A glycine, the one residue with no side chain, lies in an exposed strand of our target between a tyrosine and a proline, its backbone open to a partner. Around it are a leucine-bearing helix and several arginines. The target is a bacterial homing endonuclease LAGLIDADG domain-containing protein.

Here is its sequence: MNKPPEPSAPTTPFDQGLLLGILIGEGHFGGDGKQPHITLRMHTRHRKLFEAMLRICPGSRLYGPYDHGGRQYYQWMARGKVLREQLVPLLDALPMAELDDHVFERYTDMKTRYGLMNTTPLETQSRETQDTA

And here is the 72-residue minibinder we start from: MKELIIPSYISDNELEEKVDKFFEKYGINEEDLDDLDEIIEPLEEFKKELEKDGFVMFWYEGELYILRIRPQ

This is the structural model for those sequences.
Amino acid sequence: MNKPPEPSAPTTPFDQGLLLGILIGEGHFGGDGKQPHITLRMHTRHRKLFEAMLRICPGSRLYGPYDHGGRQYYQWMARGKVLREQLVPLLDALPMAELDDHVFERYTDMKTRYGLMNTTPLETQSRETQDTA
Amino acid sequence: MKELIIPSYISDNELEEKVDKFFEKYGINEEDLDDLDEIIEPLEEFKKELEKDGFVMFWYEGELYILRIRPQ
């Protein structure tokens, strides 16, 4: 039997918990109209946390510093392949909905807008739930 | 950690060439990176804004890489 591929994302329960916690607290689930983005924007003093996010999510990127009105921040961003192939499968397997309804709704809205609702065969998604017998 | 320091006075084309050579030097396969423009375009923006420590940072195959614009 082939082993499932190891995730290229966080490999430890601690890393998964850190990722989920920080995204619940500070994550923005959005996009640019063409593709979804998951971002964190925090003061540059939090440099070490941002570096941990880079390690946890290989393929994500850190940008900055930016300075808007004397407020210095970094932006961490996941998009494209790391978002679609690593973060969405991981977050779908984590208990976000059990921890925060508001953030879960925003995450779900992003997935819906950009076609990320795990559209395996259509009968396994929201269309099937509308047609339950 | 591997760092490329990019002078702020060079052209966008020269910046792209420096990044390409840096990736070649360290065996970074661009096909493994999602959307190279999302690395290049922020660096070009930092170059125009002349801000200190404008950078893009990422992990690739267990190594941390930093591409940085330095004002002159």

Every structure and outcome we discuss is computed, and none has been checked by experiment.

The binder's second strand pairs with the target's strand, Phe55 hydrogen-bonding through its backbone to that glycine, Gly64, and Met57 to target Leu62. The binder's second helix lies across target Tyr63 and Tyr66, while its acidic residues approach target Arg61 and Arg79. Mutations are always in the binder, and each round is compared with the parent, the best design so far.

We begin with p.Phe55Trp + p.Leu64Gln, which is predicted to be severely damaging. In the parent, Phe55 nestles among target Leu62, Gly64, Pro65 and Tyr74, while binder Leu64 only grazes target Leu54. The variant cannot be placed reliably. Tryptophan may be too large, although the glutamine could share the blame.

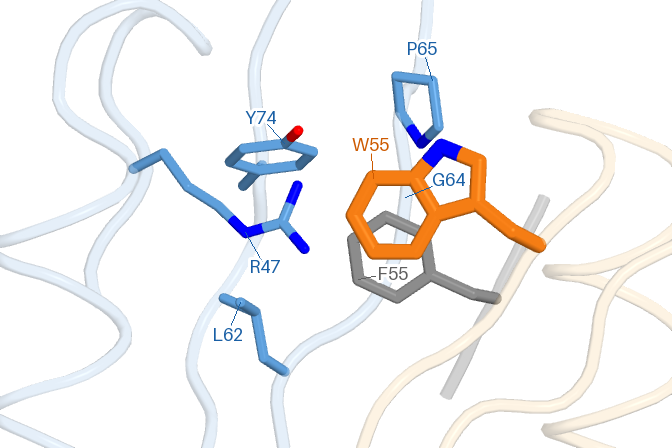
Here p.Phe55Trp is laid onto the parent's pose, old side chain gray and new one orange, with target Leu62, Gly64, Pro65 and Tyr74 in blue. In every panel, a dashed line is a polar contact in that particular model; only those that persist from model to model count as bonds in the text.

Round two tries p.Asp53Trp + p.Phe55Trp, and predicted binding is far weaker. Binder Asp53, in a loop, has little contact to lose, just brushing target Gly64 and Pro65. Again no dependable complex emerges, so suspicion falls on the mutation both rounds share.

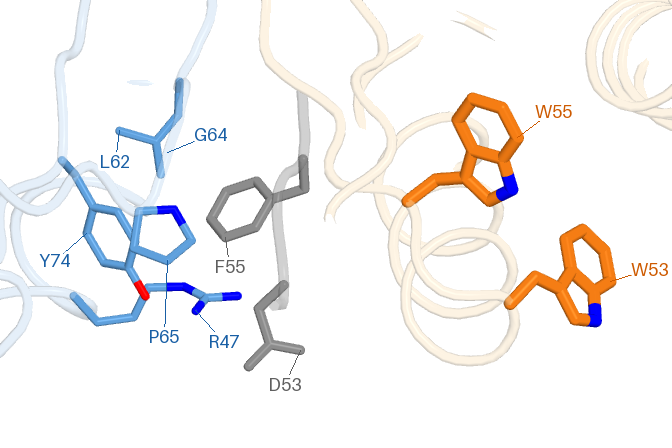
The pair p.Asp53Trp + p.Phe55Trp is overlaid on the parent's pose near target Gly64, Pro65 and Tyr74.

Next, p.Ile39Val + p.Phe55Arg is expected to reduce affinity sharply. Binder Ile39 normally rests against target Arg61, and valine shortens it. Arginine replaces an aromatic ring with a positive charge near target Arg47. Repulsion is plausible, but we have no trustworthy pose to show it.

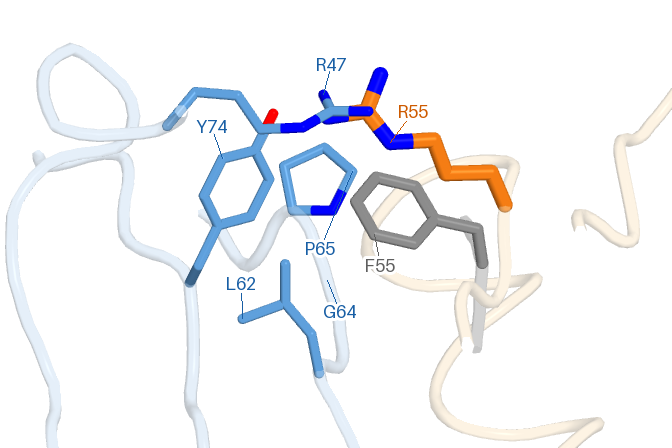
Superimposed on the parent's pose, p.Phe55Arg appears beside target Arg47, Leu62 and Tyr74.

Round four makes a single mutation, p.Phe55Leu, and predicted binding is much weaker. The binder loses its defined placement, and this time position 55 alone is responsible. Leucine is still hydrophobic, so the surface around target Pro65 and Tyr74 seems to need the flat ring itself.

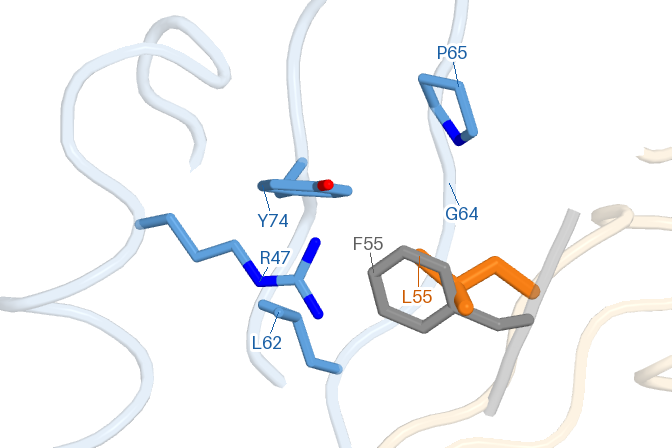
Target Leu62, Gly64, Pro65 and Tyr74 surround p.Phe55Leu.

The pair p.Asp34Trp + p.Val56Tyr is predicted to be highly damaging. The parent's Asp34 makes backbone-mediated hydrogen bonds with target Arg61 and Lys81, and its Val56 leans on target Tyr63. Either bulky ring might crowd the interface, but without a credible pose we cannot say which.

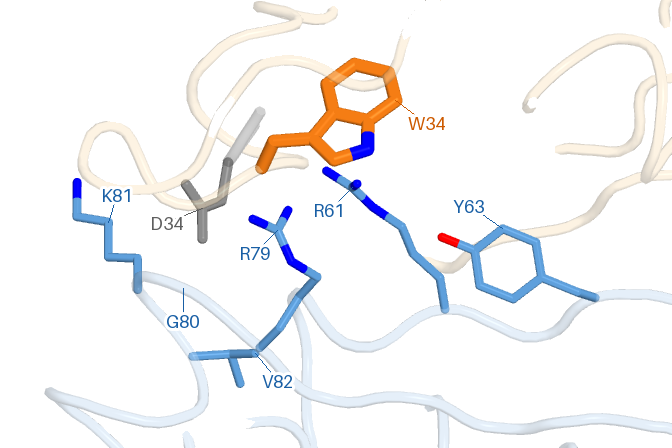
Set onto the parent's pose, p.Asp34Trp is shown with target Arg61, Arg79 and Lys81.

With p.Asp35Glu + p.Ile39Val, in round six, predicted binding is weaker. Binder Asp35 forms a salt bridge to target Arg79, and both mutated residues contact target Arg61. Charge and hydrophobic character are preserved, yet the placement becomes uncertain, suggesting that length matters at one position or both.

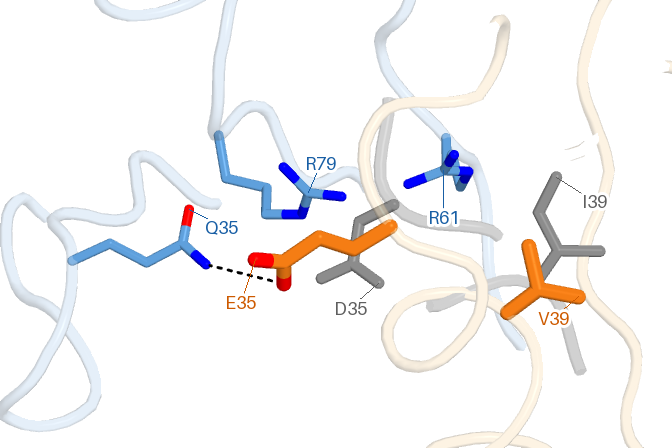
We see p.Asp35Glu + p.Ile39Val next to target Arg61 and Arg79.

Round seven, p.Asp34Tyr + p.Asp35Gln, is expected to reduce affinity greatly. It strips two negative charges from a binder loop facing target Arg61, Arg79 and Lys81. Lost charge complementarity is a reasonable inference, though the variant's own contacts are unresolved.

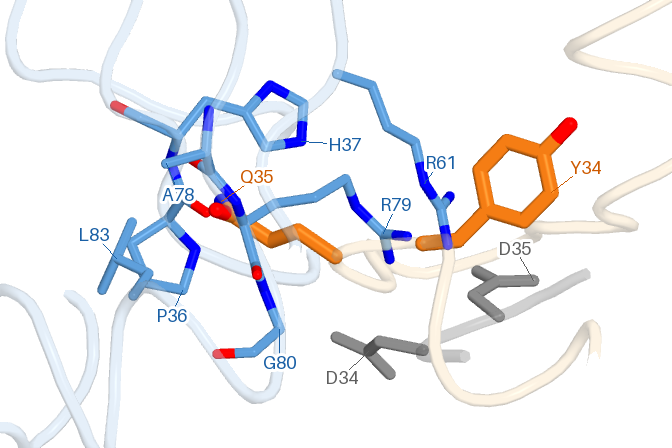
Target Arg61, Arg79 and Gly80 are drawn with p.Asp34Tyr + p.Asp35Gln.

Then comes p.Trp59Leu + p.Glu61Lys, which is predicted to be advantageous. Binder Trp59 lies against target Leu54 and Arg55, whereas leucine touches target Pro58. Binder position 61 makes no lasting contact with either charge. These contacts don't explain the gain, and neither mutation can claim it alone. Both go into the new parent.

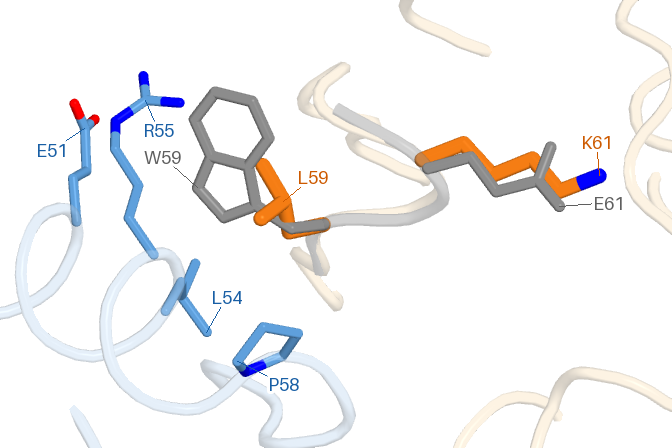
This view of p.Trp59Leu + p.Glu61Lys includes target Leu54, Arg55 and Pro58.

In round nine, p.Leu33Gln + p.Phe46Ser makes predicted binding far weaker. Binder Leu33 hardly reaches target Arg61, but Phe46, on the binder's helix, sits against target Tyr66. Losing that ring is the likelier cause, though the mutations come together and leave no reliable pose.

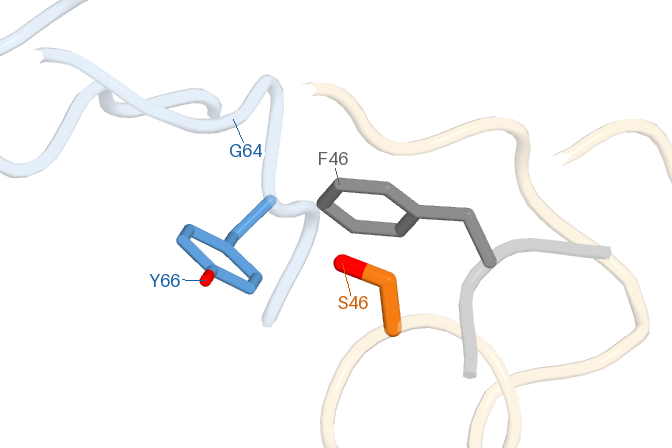
The mutation p.Phe46Ser is shown opposite target Gly64 and Tyr66.

Round ten brings p.Ile39Tyr + p.Leu64Phe and is expected to reduce affinity. The tyrosine adds a hydrogen bond to target Arg61, and the phenylalanine covers target Glu51, Leu54 and Arg55, a helix that leucine only skims. However, binder Asp34 and Asp35 lose their backbone bonds to target Arg61, and Asp35 its bridge to target Arg79. The new contacts apparently cost more than they return.

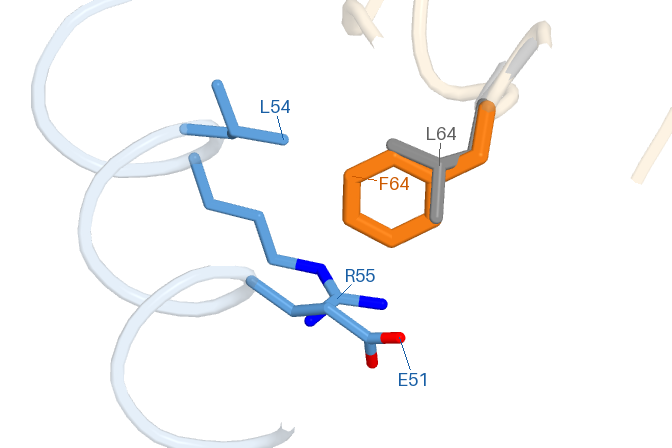
Target Glu51, Leu54 and Arg55 appear alongside p.Leu64Phe.

For p.Gly54Gln + p.Leu59Trp, predicted binding is stronger. Where the binder's glycine scarcely makes contact, glutamine presses against target Gly64 and hydrogen-bonds to the backbone of Pro65. The restored tryptophan spans target Leu54, Arg55 and Pro58. Elsewhere, binder Glu38 gains a salt bridge to target Arg61, while binder Asp35 loses its backbone bond there. The credit can't be divided, and this becomes the parent, still carrying Lys61.

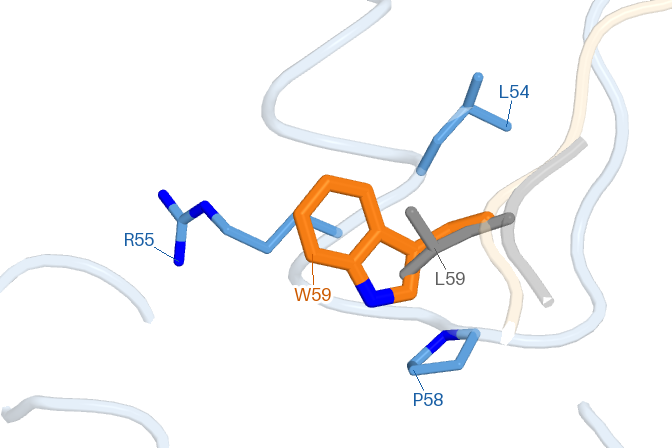
Here is p.Leu59Trp with target Leu54, Arg55 and Pro58.

Round twelve, p.Phe46Glu + p.Trp59Asn, is predicted to be very damaging. Glutamate lets go of target Tyr66, and asparagine still reaches target Leu54 and Arg55 but misses Pro58. The bridge from binder Glu38 to target Arg61 also goes. Smaller polar groups probably cannot replace the surface these rings bury.

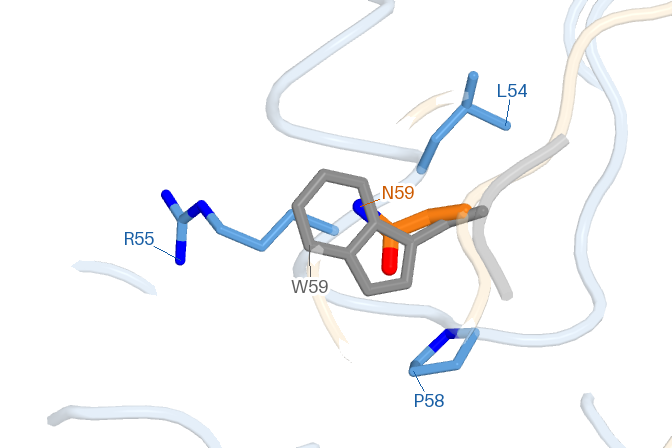
Target Leu54, Arg55 and Pro58 frame p.Trp59Asn.

With p.Met57Asn alone, predicted binding is much weaker. Binder Met57 pairs its backbone with target Leu62 and lays its side chain against that leucine and target Leu54. Asparagine yields no convincing complex, presumably because a short polar amide suits this greasy patch poorly.

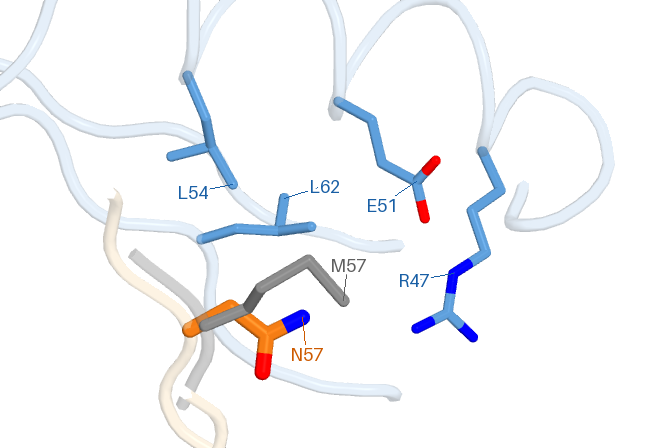
The close-up shows p.Met57Asn by target Leu54 and Leu62.

Round fourteen combines p.Phe55Arg + p.Leu64Glu, which is expected to reduce affinity substantially. Arginine keeps the backbone bond to target Gly64, but gives up the ring's packing and sits near target Arg47. Glutamate lands beside target Glu51 and loses leucine's contact with target Leu54. The binder shifts, and its Met57 also leaves that leucine. Both mutations put like charges together, probably compounding the lost packing.

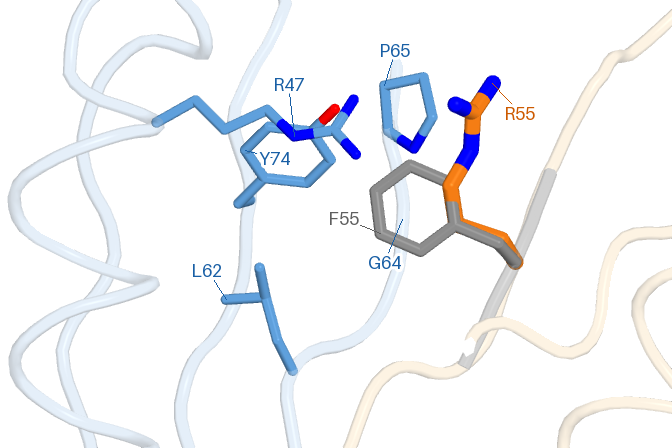
Target Arg47, Gly64 and Tyr74 are pictured around p.Phe55Arg.

Now p.Glu38Asp, a single mutation, is expected to enhance affinity. Glutamate bridges target Arg61 and Arg79. Aspartate releases Arg79, keeps the bridge to Arg61 and now packs against it, while retaining the backbone bond to target Tyr63. A snug fit to one arginine may be worth more than reaching for both, especially as binder Asp35 still serves the other. Asp38 joins the parent.

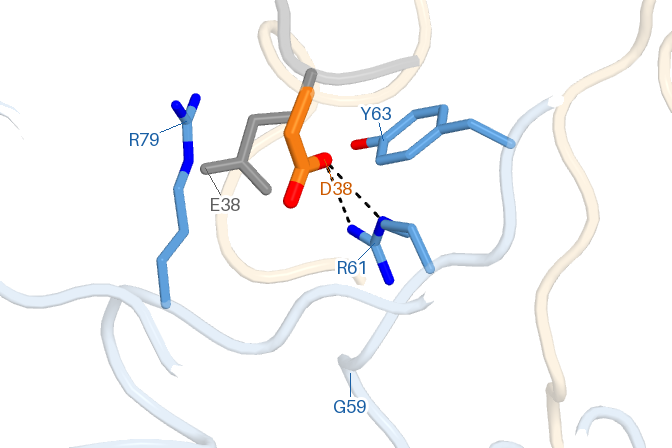
We see p.Glu38Asp among target Arg61, Tyr63 and Arg79.

In round sixteen, p.Asp34Glu is predicted to be tolerated, with essentially no change. The parent's aspartate now simply rests on target Lys81. Glutamate adds a hydrogen bond to that residue's backbone and a contact with target Gly80, to no evident benefit, so we keep Asp34.

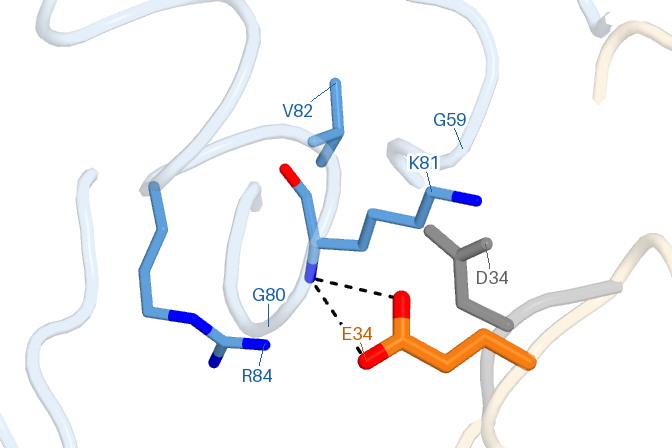
Target Gly80, Lys81 and Arg84 accompany p.Asp34Glu.

Round seventeen is p.Gln54Asn + p.Phe55Tyr, and predicted binding is far weaker. Asparagine holds the bond to target Pro65 but no longer packs against Gly64. Tyrosine hydrogen-bonds to target Arg47 and Tyr74, yet loses packing with Arg47, Leu62 and Gly64. Its hydroxyl may unseat the ring, though the shorter amide could contribute.

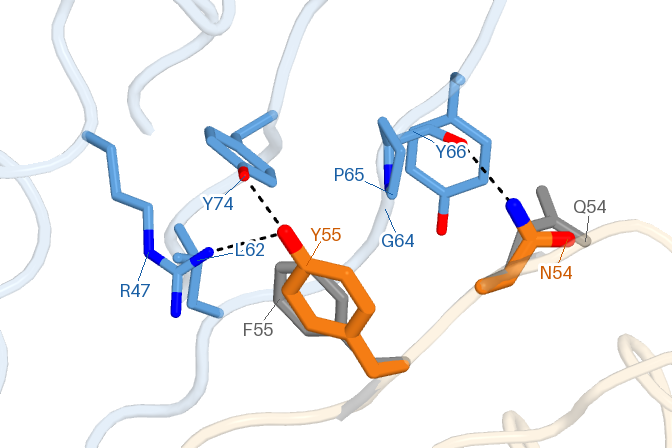
The pair p.Gln54Asn + p.Phe55Tyr is drawn with target Arg47, Pro65 and Tyr74.

With p.Glu44Met + p.Phe46Tyr, predicted binding is about the same. Binder position 44 has no stable contact before or after. The tyrosine preserves ring packing on target Tyr66 and adds hydrogen bonds to it and to the Gly64 backbone. At target Arg61, binder Asp34 regains a backbone bond while Asp38 loses its packing. These changes may cancel, and the parent stays.

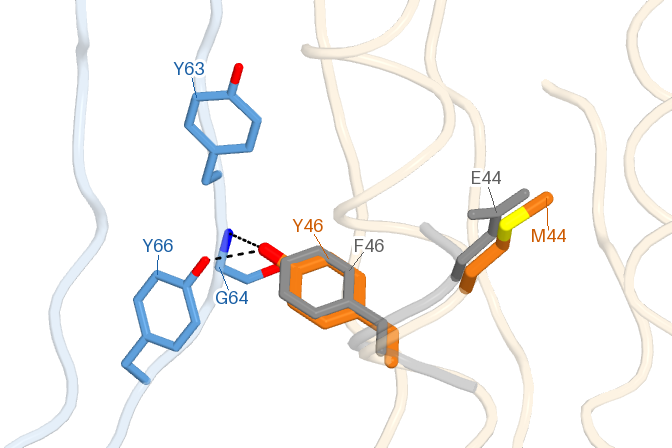
Target Tyr63, Gly64 and Tyr66 are shown with p.Glu44Met + p.Phe46Tyr.

Round nineteen, p.Asp34Glu + p.Asp35Val, is predicted to be damaging. The glutamate bonds to the backbone of target Lys81 and bridges to target Arg84, but valine forfeits the salt bridge to target Arg79. Since p.Asp34Glu alone is neutral in this same parent, the loss points to position 35.

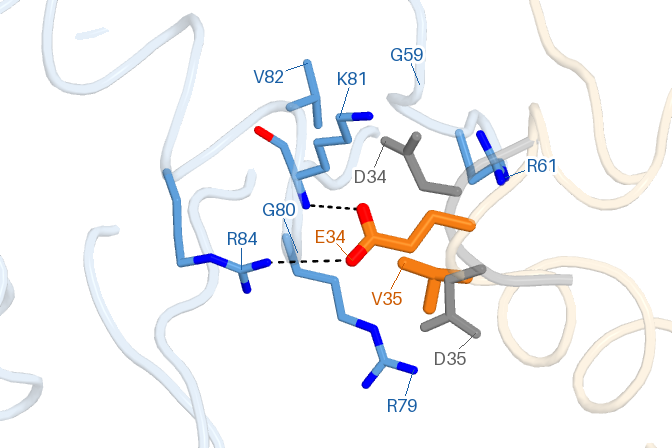
Here p.Asp34Glu + p.Asp35Val appears with target Arg79, Lys81 and Arg84.

The best design overall is therefore the parent from round fifteen. It differs from the start by p.Glu38Asp + p.Gly54Gln + p.Glu61Lys, its interface is confidently modelled, and its predicted binding is far stronger.

Its sequence is: MKELIIPSYISDNELEEKVDKFFEKYGINEEDLDDLDDIIEPLEEFKKELEKDQFVMFWYKGELYILRIRPQ

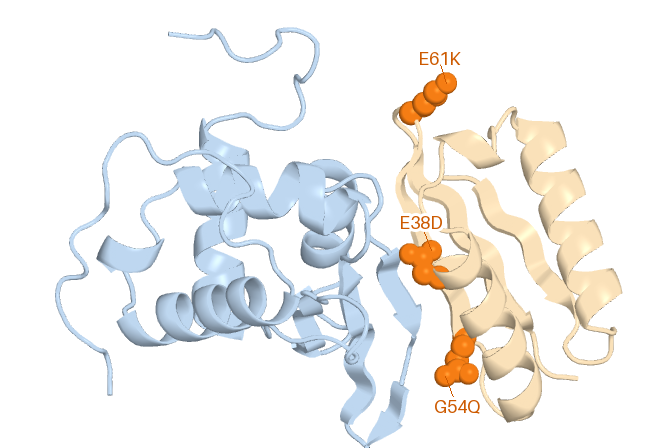
The whole complex has the target in pale blue and the binder in pale orange, with side chains that differ from the start as orange spheres.

So what does this target want? The predictions favor a binder strand paired with target Leu62 and Gly64, carrying phenylalanine at 55 and hydrophobic methionine at 57. Single mutations support both choices, and every variant replacing either fares much worse. With less certainty, because the mutations come in pairs, they favor an aromatic ring at binder position 46, glutamine at 54, and tryptophan or leucine at 59.

Opposite target Arg61 and Arg79, they favor short acidic side chains, the binder's Asp38 and Asp35, while position 34 accepts either acid. They argue against small polar residues on the hydrophobic contacts, neutralizing the acidic loop, and placing like charges beside target Arg47 or Glu51. They also give little reward for extra hydrogen bonds or bulk as such, particularly when existing packing or a neighbor's salt bridge is lost in exchange.